The binder covers a mostly helical surface of a HEAT repeat domain-containing protein from Oscillatoriales, where nonpolar side chains mix with polar and charged ones.

Target: MDKVDYYRETNIKDQGTYIENQYNAAEQKTLAEAANEIQQLLEQLSQTYPTDTITGQMTVATEVIKEVENNLPLADRILSALRAGGTNALKQTLNHPAATFVLSALEDWQKSKEQK

Starting binder: LSLTLAKIMLRINRKAIKKIDEAIKKAKDKDSKAALKSERKDMKDFEKDLKVKEKEAEKEEKAKAKAAHH

Predicted complex (target, then binder):
Amino acid sequence: MDKVDYYRETNIKDQGTYIENQYNAAEQKTLAEAANEIQQLLEQLSQTYPTDTITGQMTVATEVIKEVENNLPLADRILSALRAGGTNALKQTLNHPAATFVLSALEDWQKSKEQK
Amino acid sequence: LSLTLAKIMLRINRKAIKKIDEAIKKAKDKDSKAALKSERKDMKDFEKDLKVKEKEAEKEEKAKAKAAHH
């Protein structure tokens, strides 16, 4: 029943403010944790690869996505963060030259998981 | 590198090359244009590596499918 599923996702009222604030706080913590883990990984990889070139930025992005794919707890946190706020929310927290490539790859990776 | 990730990174690599080509057209400074052309060459080399990894991942997927069938 498309109406019921759509109603649950799109017709949220202001009436549950206390409960929504607790739920929103958990989502914000999930976003912050995922963003911090990605940022730390980007900074660690910058010690190995030059990131002032586009090639270095692509190499770093490839290594980040490989780590995410091979680390189930990290993958789960990133998928949850992408569902909660999308790549725009992560972009606001990330501060790294490779962030655009990483976020593009994560978006495509999320779609590959959710379309299957 | 999984097949899915190789395909994703290839798409992103090709978009980056397209953006570099657009930047080369707009560059007015010889040093900036030369740097962009050097990055373009490096990105084409990266694309070749990704295609090799994609081919290897395809072979692994086919090998796993045959083993699982048997």

Every statement about binding rests on a prediction of the interface, and the structures too are computed rather than measured. The binder meets the target through an N-terminal loop and two helices. All swaps are in the binder, and each variant is built on the running best, initially the starting design.

The first variant, L5G/I12L, alters helix 1, where L5 lies against target I65, K66 and E69, and I12 against M58, F101, S104 and A105. It is expected to roughly equal the running best in binding and is not kept. G5 hydrogen-bonds through its backbone to target E69, as binder S2 now does, while L12 retains M58 and F101. The new bonds may offset the lost packing.

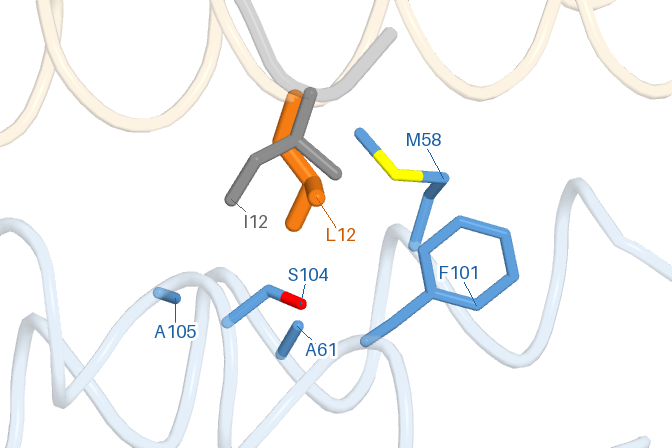
I12L near target M58, F101 and A105, with the old side chain gray, the new one orange and target residues blue. Each close-up shows one of several predicted models, with close polar atoms joined by dashes; only those that persist from model to model count as bonds in the text.

In T4I/I12Y, T4 of helix 1 only grazes target S112, whereas I12 occupies the patch around target M58 and F101. The modelled interface binds far worse. No reliable placement emerges; tyrosine may be too bulky for this patch, though T4I could contribute.

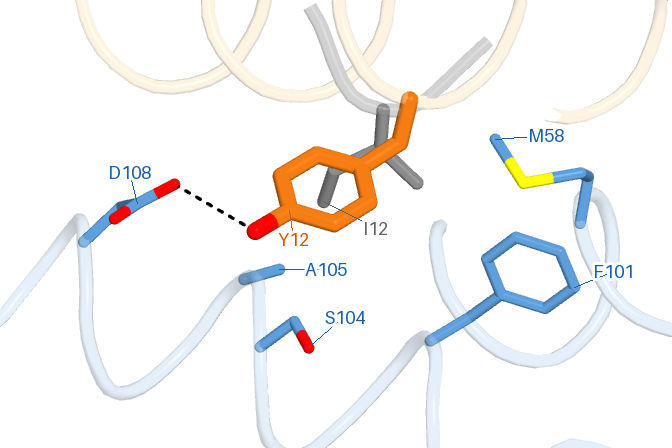
I12Y with target M58, F101, S104 and A105.

S2F/I12T replaces the loop serine that hydrogen-bonds to target E69, along with the same isoleucine. Predicted binding is greatly reduced, and the binder's position becomes uncertain. Phenylalanine cannot supply the serine's side-chain bond, and threonine offers less nonpolar surface than isoleucine, so either swap could be responsible.

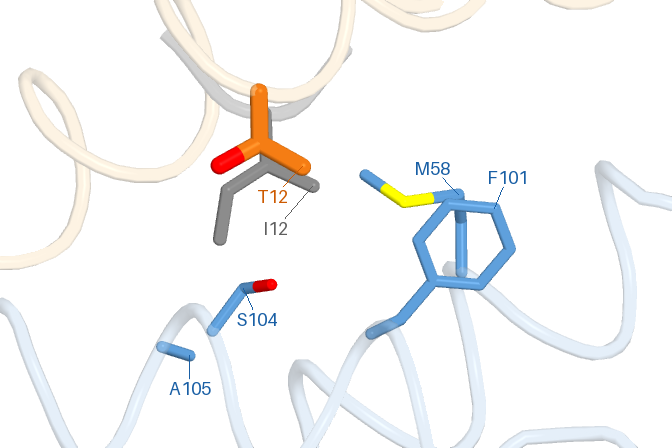
I12T, overlaid on the earlier design's pose, with target M58, F101 and A105.

I8S/R11H changes helix 1 where I8 rests against target A105, D108 and W109, and R11 forms a salt bridge with D108. The variant is expected to fall short of the running best. S8 touches D108 and hydrogen-bonds to the W109 backbone, and H11 hydrogen-bonds to D108. These bonds probably repay only part of the lost nonpolar cover and charge pairing.

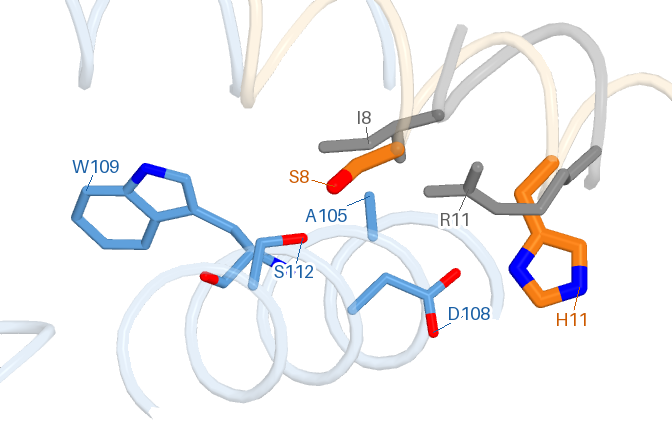
I8S and R11H with target A105, D108 and W109.

R11M/I12Y swaps the arginine paired with target D108 and the isoleucine beside target F101. The computed interface binds far worse, with no dependable docking. Methionine cannot form the salt bridge, and tyrosine may again crowd its site.

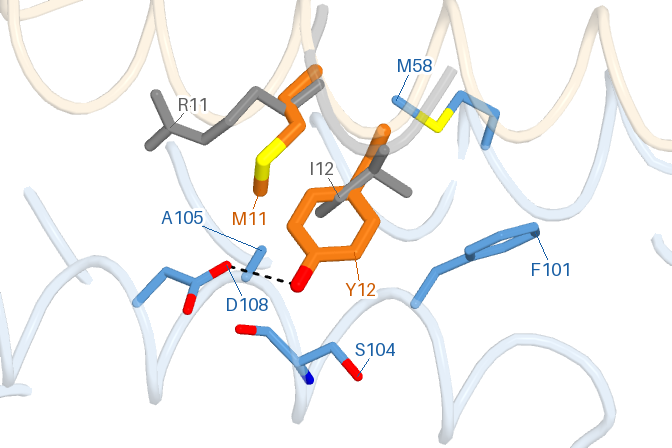
I12Y and R11M with target M58, F101 and D108.

R11M/E39L combines the same arginine swap with one in helix 2, where E39 lies against target I54. Predicted binding drops steeply, and no arrangement of the complex is trustworthy. Two charged interface residues are lost together, so their effects cannot be separated.

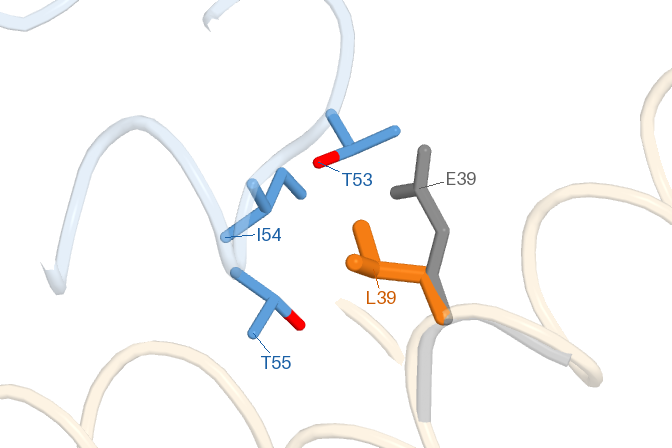
E39L, overlaid on the earlier design's pose, with target T53, I54 and T55.

I12L/D49Y changes the isoleucine at the target's M58 patch and D49, a helix 2 residue with no persistent target contact. The variant is expected to surpass the running best and takes its place. L12 meets target S104 and A105, and Y49 stays off the interface. Binder L5 gains T62 and N13 gains M58, while M43 loses M58. Helix 1 may sit more favorably, but neither swap can be credited alone.

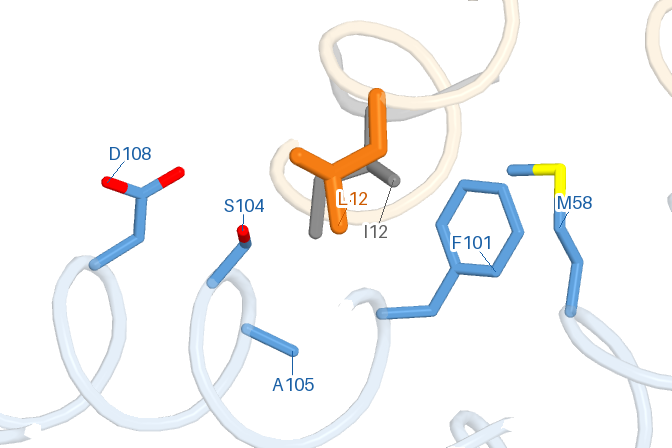
I12L with target M58, S104 and A105.

L12I/K26S restores isoleucine where L12 touches target S104 and A105, and replaces K26, which lies away from the target in helix 1. The modelled interface binds worse. I12 recovers M58 and F101, and S26 remains out of contact, so the contacts do not explain the decline. Leucine's shape may fit better, or the lysine may matter indirectly.

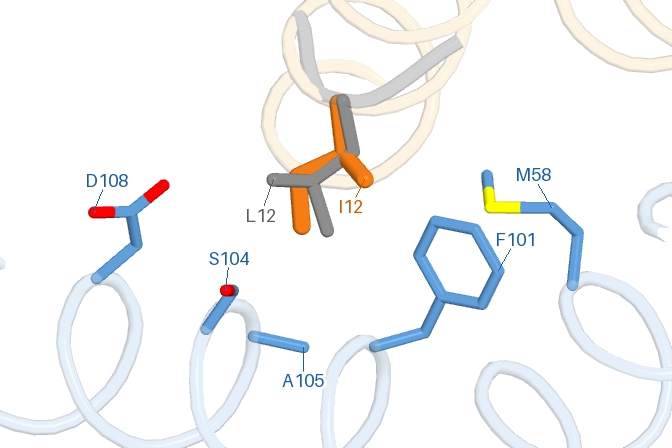
L12I with target M58, F101, S104 and A105.

In L5M/E39R, L5 lies against target T62, I65 and K66, while E39 touches target I54 and, in this running best, hydrogen-bonds to its backbone. Predicted binding is sharply reduced, leaving the binder without a credible placement. Arginine reverses the charge at position 39 and probably cannot reproduce the glutamate's bond.

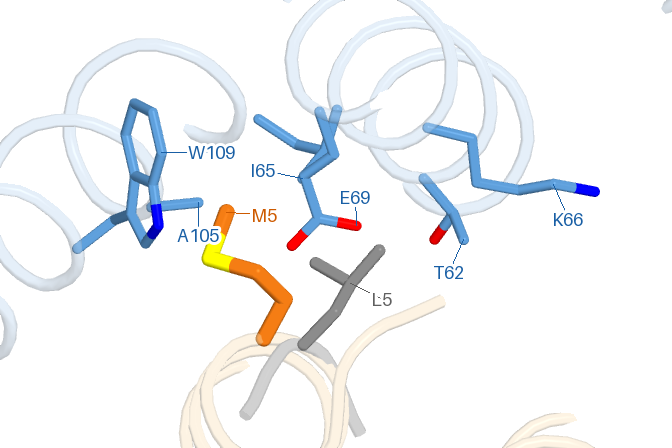
L5M with target T62, I65, K66 and E69.

L5M/I8V pairs the same leucine swap with shortening of I8, which covers target A105, D108 and W109. The variant is expected to bind less well than the running best. M5 reaches I65, E69 and W109, while V8 loses W109, possibly because it is too short. The binder still docks with M5, which casts suspicion on E39R in the previous variant.

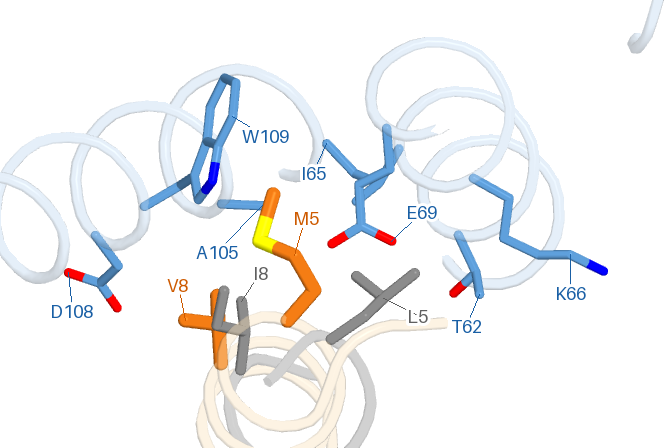
L5M and I8V with target I65, E69, A105 and W109.

I8F/I20L changes two helix 1 isoleucines, I8 beside target W109 and I20, which touches target I54 in the starting design. The computed interface binds far worse, and its geometry is unresolved. A phenyl ring may not fit between A105 and W109, although I20L is not excluded.

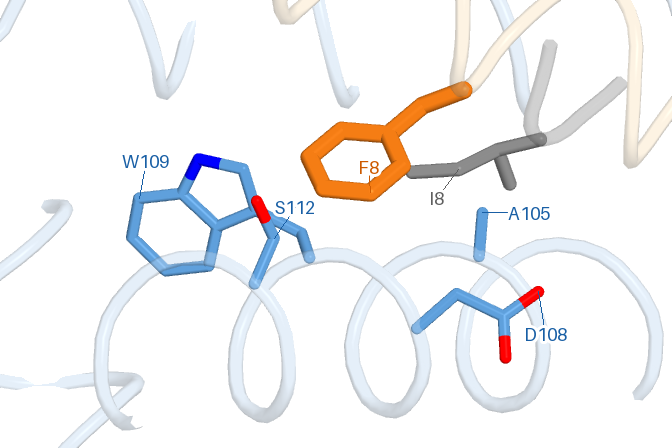
I8F with target A105, D108 and W109.

N13Q/S32L lengthens N13 of helix 1, which lies against target M58, and replaces S32 of helix 2, which has no lasting target contact. Predicted binding is enhanced, and this becomes the running best. Q13 only brushes M58, and L32 stays clear of the target. Binder M9 gains A61, L12 gains M58, and the M43 backbone hydrogen-bonds to T55, while L5 loses T62. Both new residues favor helices more than the old ones, so the benefit may be indirect.

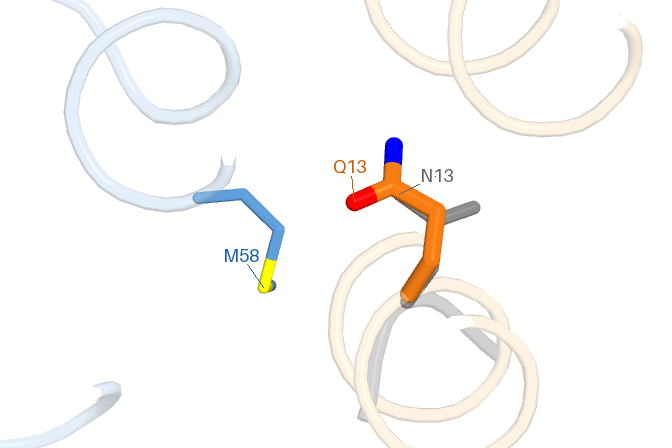
N13Q with target M58.

In A16L/E39L, A16 of helix 1 lightly touches target I54 and M58, and E39 contacts target T53 and I54, bonding to the I54 backbone. The variant is expected to fall far short of the running best and finds no convincing position. Leucine cannot make the glutamate's hydrogen bond and may be too large at position 16.

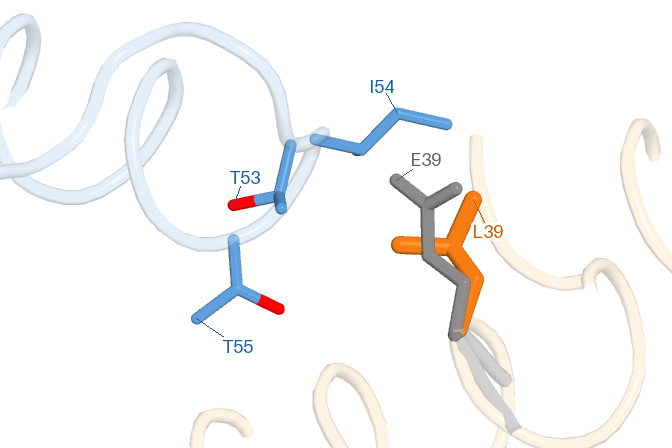
E39L, overlaid on the earlier design's pose, with target T53, I54 and T55.

I8M/Q13S replaces the isoleucine over target A105, D108 and W109 and the glutamine that skims target M58. The modelled interface binds far worse. M8 keeps D108 and W109 but loses A105, and S13 still skims M58. Binder L1 loses K66 and M9 loses A61, although A16, I20 and M43 gain contacts. Flexible methionine may fill the site less snugly, but these shifts hardly explain so large a drop.

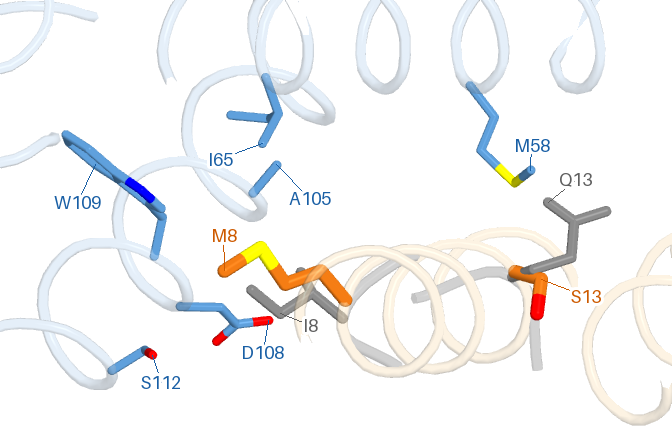
I8M and Q13S with target M58, A105, D108 and W109.

S2R/T4L alters the serine bonded to target E69 and the threonine at the edge of target S112. Predicted binding is greatly reduced, with no well-defined complex. Arginine could in principle pair with E69, but this end of the binder may need small polar residues.

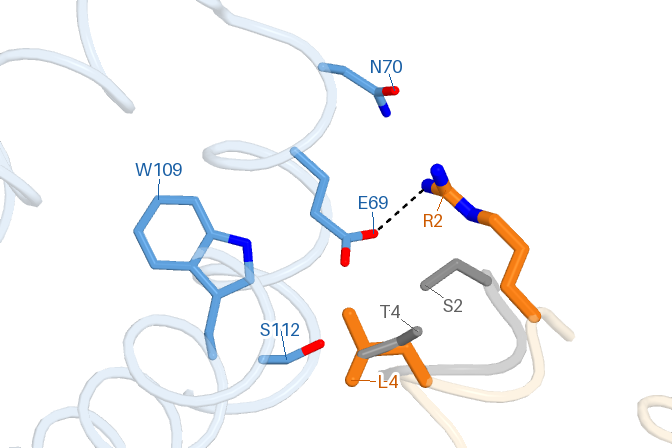
T4L and S2R with target E69, W109 and S112.

T4S/E39L trims that same threonine and replaces the glutamate bonded to the target's I54 backbone. The variant is expected to bind far more weakly than the running best, and its docking is unreliable. T4S is a mild change, and every variant lacking E39 fares similarly, so the glutamate's loss is the likelier cause.

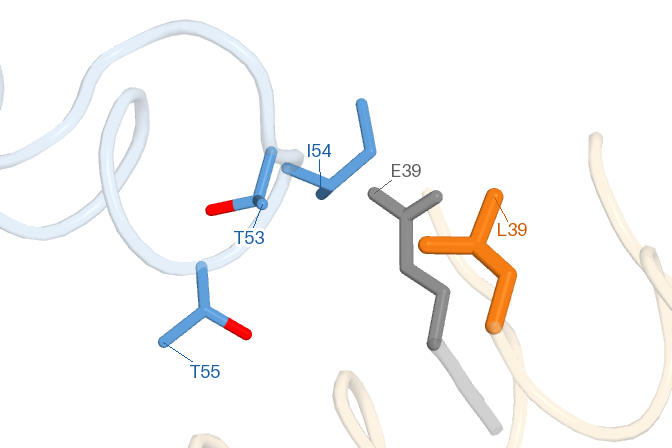
E39L with target T53, I54 and T55.

L5G/K51E removes the side chain lying against target I65, K66 and E69, and reverses the charge of K51, a helix 2 residue outside the interface. The computed interface binds better, and both swaps are kept. G5 only grazes I65 and E69, and E51 makes no stable contact. Binder L1 gains T62, and S2 adds a backbone hydrogen bond to E69, as in the earlier glycine variant. Glycine may let the loop settle closer, but that variant showed no net gain, so K51E or the other accumulated swaps may matter too.

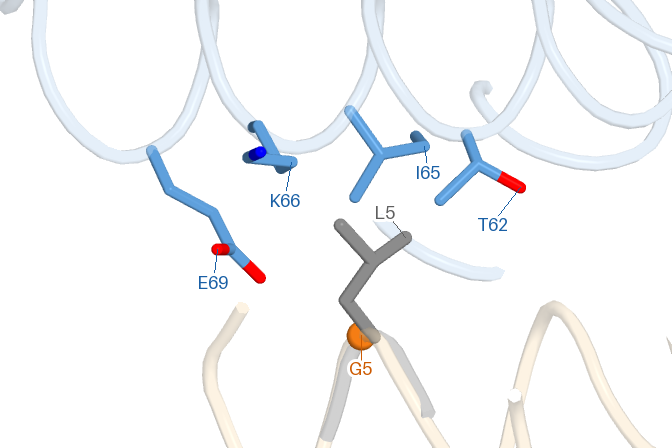
L5G with target T62, I65, K66 and E69.

This last variant is the best overall. It carries L5G/I12L/N13Q/S32L/D49Y/K51E, has a confidently modelled interface, and is predicted to bind far better than the starting design.

Final binder: LSLTGAKIMLRLQRKAIKKIDEAIKKAKDKDLKAALKSERKDMKDFEKYLEVKEKEAEKEEKAKAKAAHH

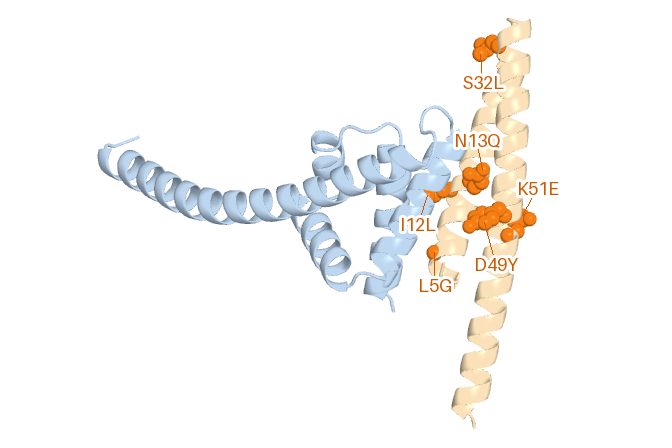
The final complex, with the target pale blue, the binder pale orange and the side chains that differ from the start as orange spheres.

For this target, the predictions favor medium-sized nonpolar side chains along helix 1: I8 against target A105 and W109, M9 against M58, A61 and T62, and L12 against M58, S104 and A105. Polar anchors surround them, with binder S2 bonded to E69, R11 paired with D108, and E39 bonded to the I54 backbone. Binder L1 covers T62 and K66, and M43 and F46 cover the stretch from I54 to T59, although these residues and M9 are never varied. Position 5 needs no side chain, and the retained swaps at 32, 49 and 51 lie outside the interface.

The predictions disfavor variants that replace S2, T4, I8, R11 or E39, or that put tyrosine or threonine at position 12. Because every variant combines two swaps, these preferences are inferences, best supported where the pattern recurs, as at I8 and E39.